# Substitutions in an antibody Fv against a bacterial PIN domain-containing protein

The target is a bacterial PIN domain-containing protein: MRLLLDTHVLLWVRIDSPQLPVAFREAIADPDNIKLVSSITLAEVAVKRAVGKLRAPDDFAAGLESIGLDHLAFDHRHARTLDRLPLLHRDPFDRMLVAQAISEDVPFLTVDQHCLAYDVRTL

The starting Fv, numbered sequentially along each chain (H: for heavy, L: for light, no prefix for the target): VH: EVQLVQSGAEVKKPGSSVKVSCKASGGTSNIYAISWVRQAPGQGLEWMGGIIPTYGTANYAQKFQGRVTITADESTSTAYMELSSLRSEDTAVYYCARRAYNREYEHYYFDSWGQGTLVTVSS VL: NFMLTQPHSVSESPGKTVTISCTRSSGNIGSRNVYWYQQRPGSAPTTVIYRTNIRPSGVPDRFSGSIDSSSNSASLTISGLKTEDEADYYCQSTGGVDQVKVFGGGTKLTVL

Predicted starting complex, target first:
Amino acid sequence: MRLLLDTHVLLWVRIDSPQLPVAFREAIADPDNIKLVSSITLAEVAVKRAVGKLRAPDDFAAGLESIGLDHLAFDHRHARTLDRLPLLHRDPFDRMLVAQAISEDVPFLTVDQHCLAYDVRTL
Amino acid sequence: EVQLVQSGAEVKKPGSSVKVSCKASGGTSNIYAISWVRQAPGQGLEWMGGIIPTYGTANYAQKFQGRVTITADESTSTAYMELSSLRSEDTAVYYCARRAYNREYEHYYFDSWGQGTLVTVSS
Amino acid sequence: NFMLTQPHSVSESPGKTVTISCTRSSGNIGSRNVYWYQQRPGSAPTTVIYRTNIRPSGVPDRFSGSIDSSSNSASLTISGLKTEDEADYYCQSTGGVDQVKVFGGGTKLTVL
């Protein structure tokens, strides 16, 4: 099963945080699952780190493939989905990730209630 | 337990507007959404739109776009639905319904419905 | 947009099992959550199934939901029918991209 990780879930995986829900940890650890990290997540981390709003290691993006994570680019299909997505949440990064999850028809691994206000698949 | 109490029945003339209120009582600190669903006599349920009060923006069914306005006042825990340019086919019971977050399944569902407000449009 | 089609009515005897279908006209029904509502005469609806197969607290375990991908349909199954189950039942799904909620036409369940 293909899974899309939100930004906080990815950060929790990267630092082996106990905040990562057990169900997410199990799904991410399953070798039969394809674990997707969006280019939007990487952009969000870069933007927020540059303005001091998020703490992440300097080599954050470089270590992802070693832990079995695959990249998902944000493409024109995702942008068209985003254009039609109602404004139920104001964070543009979150809305882009929700649009990708809907477009790709994959579960979106998030604990953010603002993201879950959209009727999107999750675990 | 949350209870939703709606304003009383109304009789309206064609071309006028109606504004129905929906007050939530019984405490909760969870983020929630309010939807408006109507039911014409002897007919099925029809979703009109909804709002997440924290975000302040509404989402509407296409059929009602331009005629319905959904708002919320967090200070009074009250949501409003205003339907303009009323026609005889707008005669219906109008329900508000709360979508609440279930932490075990990380999902929203309608956990409470108001008692309904009959709006009669006649000349 | 899409439509959800339900049978207009179903009937069955107490103690038996009934299945109410909900067929989606376009898009994969399994790609979105499916909800089921019960409405007794003169009353507001109540949720009996959410997220395709999950029961809210207080809903009897004789209510169950399922998906059939081959027919692009969802089903509400009620076993051990009781006279109190006599009601209208609605399925509901979401348009996905636009997050618009669409109800099925409703099914009147008669328990004879």

All structures and binding effects described here are predicted by computation rather than measured in a laboratory.

## Variant 1

Two substitutions in CDR-L3, L:threonine 94 to arginine and L:glutamine 99 to arginine, replace neutral polar side chains with long, positive ones. The current lead is the starting design, which has no reliable placement on the target, so the old contacts are unknown.

Versus the current lead, the pair is predicted to bind worse and is dropped. The variant cannot be placed reliably either. Added bulk or charge may be responsible, but neither arginine can be blamed individually.

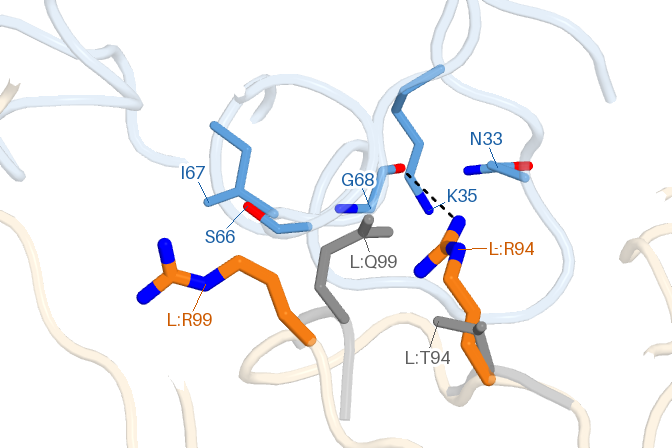
Arginines at L:94 and L:99 with target Asn33, Lys35, Ser66, Ile67 and Gly68, the old binder overlaid on the new pose (old side chains gray, new ones orange, target residues blue). Only one of the repeated predictions is pictured each time, with dashes for its possible hydrogen bonds; only those that persist from model to model count as bonds in the text.

## Variant 2

L:arginine 32 to phenylalanine in CDR-L1 accompanies L:glutamine 99 to tyrosine in CDR-L3. What the old residues touch is uncertain.

Summary for these substitutions: a predicted setback, so the lead stays. Together they remove a positive charge and add two aromatic rings, but without a dependable pose the loss has no structural explanation.

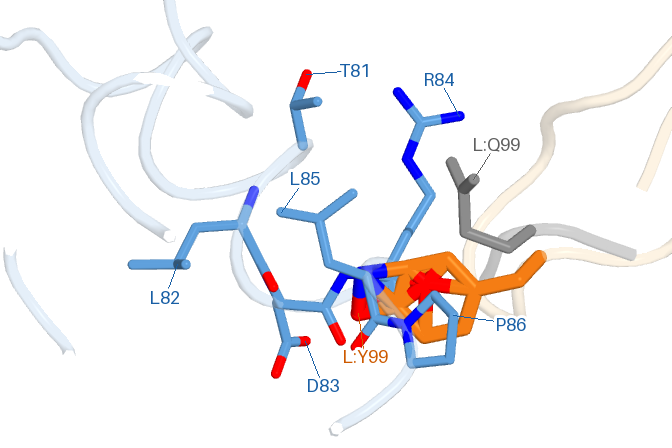
L:glutamine 99 to tyrosine with target residues Thr81 through Pro86, the old binder overlaid on the new pose.

## Variant 3

L:valine 97 to tryptophan replaces a small, branched CDR-L3 side chain whose partners are unresolved.

With tryptophan installed, the Fv is expected to be an inferior binder, and valine stays. The new contacts are also unclear. Both residues are hydrophobic, so the size of the indole ring is a plausible cause.

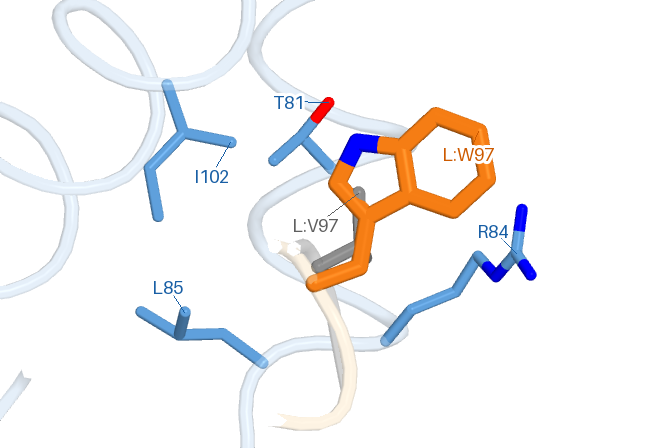
L:valine 97 to tryptophan with target Thr81, Arg84, Leu85 and Ile102.

## Variant 4

L:glutamine 99 to histidine changes this CDR-L3 position alone, again with no established contacts to start from.

Judged against the current lead, the variant's predicted hold on the target is looser, and it is set aside. Its pose is uncertain. All three variants that replace L:Gln99 fare worse, hinting that a flexible, neutral amide suits the position, although only this one isolates the effect.

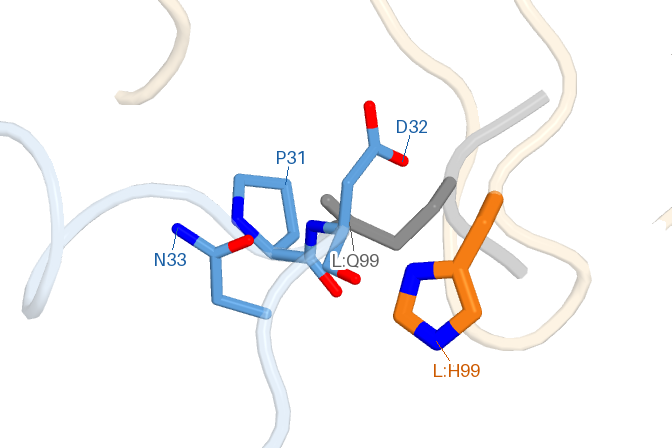
L:glutamine 99 to histidine with target Pro31, Asp32 and Asn33, the old binder overlaid on the new pose.

## Variant 5

H:isoleucine 52 to valine trims one carbon from a CDR-H2 residue whose target neighbors cannot be assigned.

In the prediction, this variant looks like neither a better nor a worse binder than the current lead, which keeps isoleucine. No trustworthy contacts emerge. Valine preserves the branched, hydrophobic character, which may be why little changes.

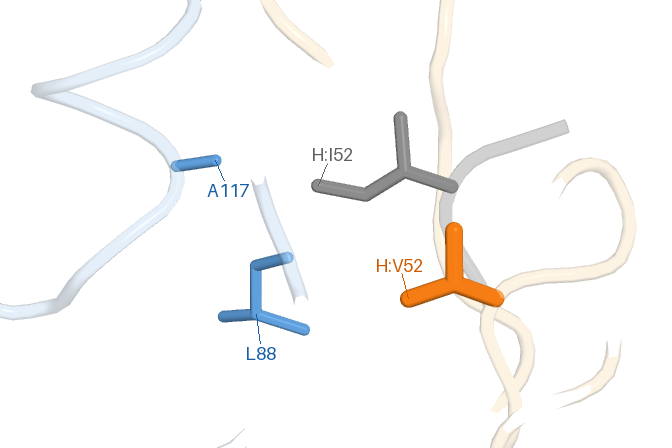
H:isoleucine 52 to valine with target Leu88 and Ala117.

## Variant 6

H:tyrosine 55 to phenylalanine removes a hydroxyl from CDR-H2 while keeping the ring. The tyrosine's contacts are undetermined.

Versus the current lead, the phenylalanine variant is computed to bind worse, so tyrosine remains. A lost hydrogen bond is a reasonable inference, though the modelled complex is too uncertain to show one.

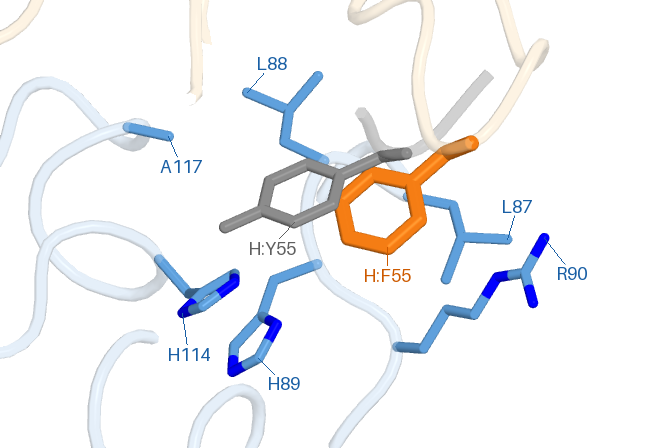
H:tyrosine 55 to phenylalanine with target Leu87, Leu88, His89, Arg90, His114 and Ala117.

## Variant 7

L:threonine 94 to tyrosine keeps a hydroxyl in CDR-L3 but mounts it on a large ring. The threonine has no dependable contacts to compare.

Summary for this substitution: a computed setback, and it is discarded. The placement remains doubtful. Tyrosine may need too much room, or carry its hydroxyl too far from the backbone to stand in for threonine.

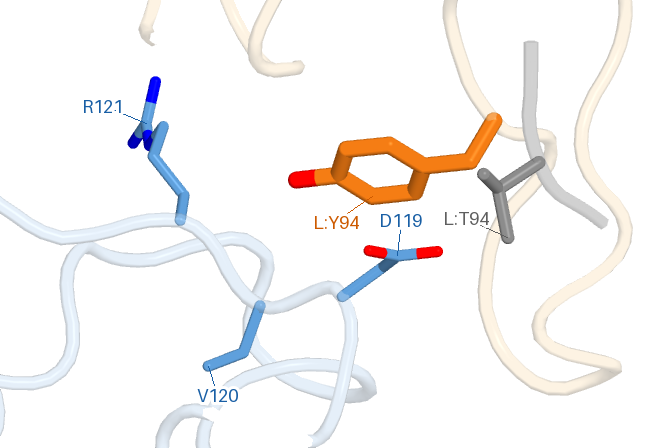
L:threonine 94 to tyrosine with target Asp119, Val120 and Arg121.

## Variant 8

H:tyrosine 55 to arginine in CDR-H2 is combined with L:valine 97 to proline in CDR-L3. Neither old residue has known partners.

With both installed, the Fv is predicted to be an inferior binder, and neither is kept. There is no credible pose to explain why. Exchanging an aromatic ring for a charge could hurt, as could proline's constraint on the backbone.

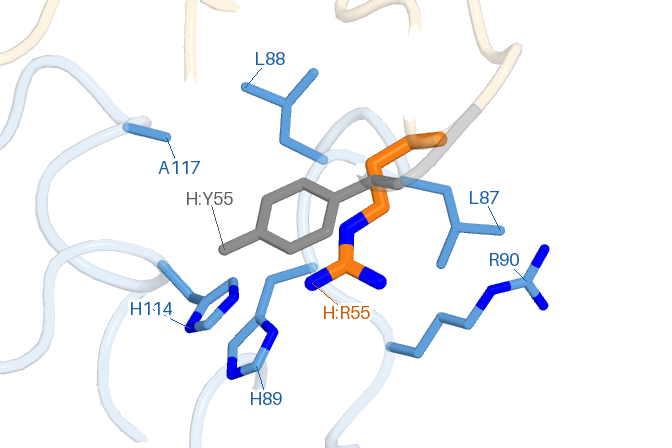
H:tyrosine 55 to arginine with target Leu87, Leu88, His89, Arg90, His114 and Ala117.

## Variant 9

L:asparagine 33 to glycine removes a CDR-L1 side chain whose contacts are unresolved.

Judged against the current lead, the glycine variant's modelled hold is looser, so asparagine stays. The geometry is again uncertain, but glycine gives up the amide's hydrogen bonding and may make the loop more mobile.

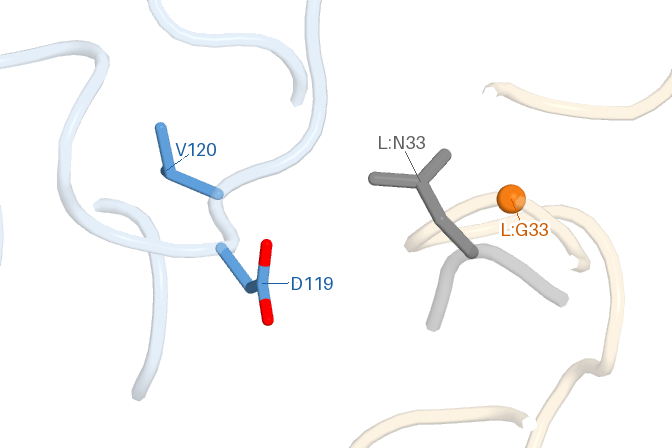
L:asparagine 33 to glycine with target Asp119 and Val120.

## Variant 10

H:glutamate 106 to leucine exchanges a negative CDR-H3 side chain for a hydrophobic one of similar size. The glutamate cannot be located against the target with confidence.

The leucine variant looks like a far better binder in the prediction and becomes the current lead. The complex now has a well-defined pose, with H:Leu106 resting against target Val111. Burying a carboxylate beside a nonpolar surface strips away its water without compensation, so leucine probably removes a penalty while adding hydrophobic contact.

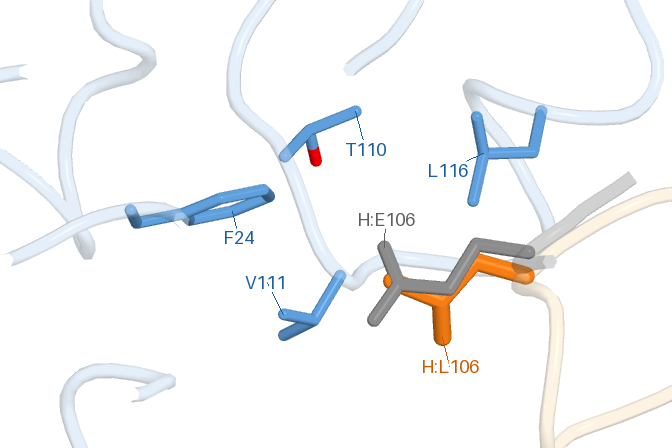
H:glutamate 106 to leucine with target Phe24, Thr110, Val111 and Leu116.

## Variant 11

L:threonine 94 to arginine is now made alone, on the lead carrying H:Leu106. Here the threonine sits against target Asp119 and forms a hydrogen bond with it.

Versus the current lead, the arginine variant is predicted to bind far worse and is rejected. L:Arg94 still touches Asp119, but its hydrogen bond goes to the backbone, and no salt bridge appears despite the opposite charges. Together with the tyrosine result, this suggests that the position needs a short side chain to meet the carboxylate.

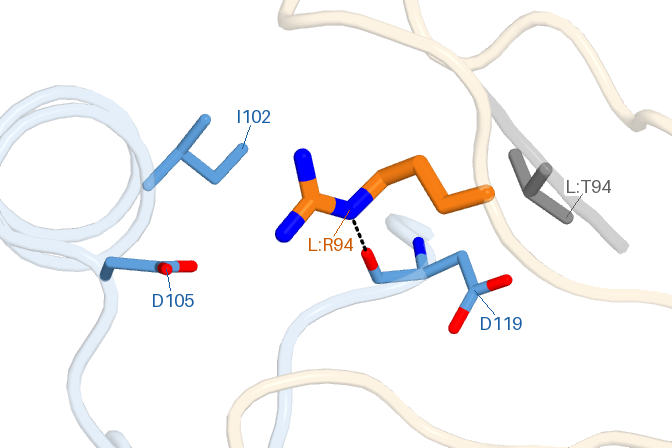
L:threonine 94 to arginine with target Ile102, Asp105 and Asp119.

## Variant 12

H:tyrosine 101 to phenylalanine alters a CDR-H3 ring that lies against target Gln113 and Leu116.

Summary for this substitution: a predicted improvement, which joins H:Leu106 in the current lead. H:Phe101 touches the same residues, so the contacts alone do not explain the gain. The old hydroxyl makes no hydrogen bond to the target, and removing it may avoid partly burying an unpaired polar group. The same exchange has the opposite outcome at H:55, so a hydroxyl's value appears to depend on its surroundings.

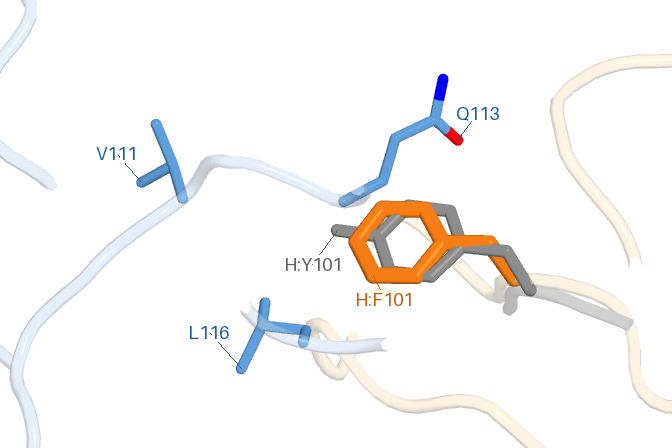
H:tyrosine 101 to phenylalanine with target Val111, Gln113 and Leu116.

## Variant 13

H:proline 53 to alanine in CDR-H2 comes with L:glycine 30 to glutamate in CDR-L1. The proline makes no persistent target contact, and the glycine only grazes target Arg121.

With both installed, the Fv is expected to be a superior binder and becomes the current lead. H:Ala53 likewise lacks a lasting contact, and L:Glu30 merely brushes Arg121. Elsewhere, L:Tyr35 gains packing against Asp119, while H:Tyr55 loses a hydrogen bond to His114. The loops may settle differently, or the glutamate may feel a distant attraction to Arg121, but neither substitution can be credited alone.

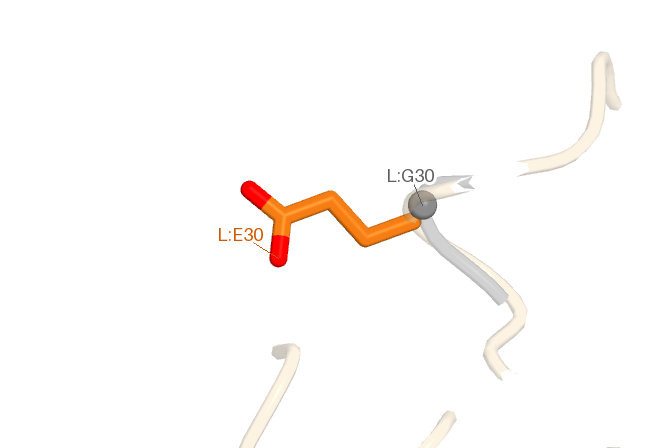
L:glycine 30 to glutamate, with no target residue near enough to be drawn.

## Variant 14

L:asparagine 33 to aspartate turns a CDR-L1 amide into a carboxylate of nearly the same shape. The asparagine forms hydrogen bonds with target Asp119 and the backbone of Val120.

Judged against the current lead, the aspartate variant's predicted hold is far looser, and asparagine is retained. L:Asp33 keeps no stable target contact. L:Tyr35 also loses its hydrogen bond and packing with Asp119, and L:Gln99 comes away from Leu88, although L:Arg51 gains a hydrogen bond to Thr122. Like glycine, aspartate lacks a side-chain donor, and its charge probably repels Asp119 as well.

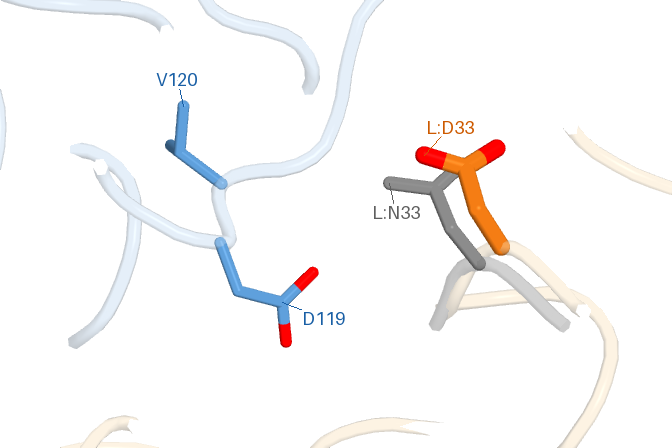
L:asparagine 33 to aspartate with target Asp119 and Val120.

## The final design and what the target favors

The best design is variant 13, which carries H:Ala53, H:Phe101, H:Leu106 and L:Glu30 and is predicted to bind far better than the start: VH: EVQLVQSGAEVKKPGSSVKVSCKASGGTSNIYAISWVRQAPGQGLEWMGGIIATYGTANYAQKFQGRVTITADESTSTAYMELSSLRSEDTAVYYCARRAFNREYLHYYFDSWGQGTLVTVSS VL: NFMLTQPHSVSESPGKTVTISCTRSSGNIESRNVYWYQQRPGSAPTTVIYRTNIRPSGVPDRFSGSIDSSSNSASLTISGLKTEDEADYYCQSTGGVDQVKVFGGGTKLTVL

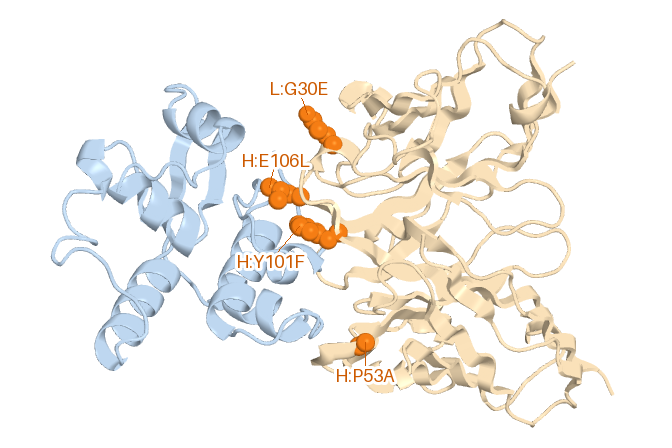
The whole final complex, with the target pale blue, the binder pale orange and the side chains that differ from the start as orange spheres.

In CDR-H3, the predictions favor nonpolar side chains at two positions: H:Leu106 against target Phe24 and Val111, and H:Phe101 against Gln113 and Leu116. Nearby, H:Arg99, H:Arg103 and H:Tyr108 supply hydrogen bonds to Gln113 or Ala117.

Around target Asp119, they favor neutral hydrogen-bond donors: L:Asn33, L:Tyr35 and the short L:Thr94, with L:Gln99 reaching its backbone. L:Arg32 adds a salt bridge to Asp105.

Along target Pro86 to Arg90, CDR-H2 provides packing and hydrogen bonds. The predictions prefer tyrosine at H:55, which bonds to His89, and accept isoleucine or valine at H:52 beside Leu88. Compact L:Val97 suits the neighboring surface at Thr81 and Arg84.

The computed results argue most strongly against glutamate at H:106, aspartate at L:33 and arginine at L:94. They also discourage large rings at L:94 and L:97, removing the hydroxyl of H:Tyr55, and giving up the amides at L:33 and L:99.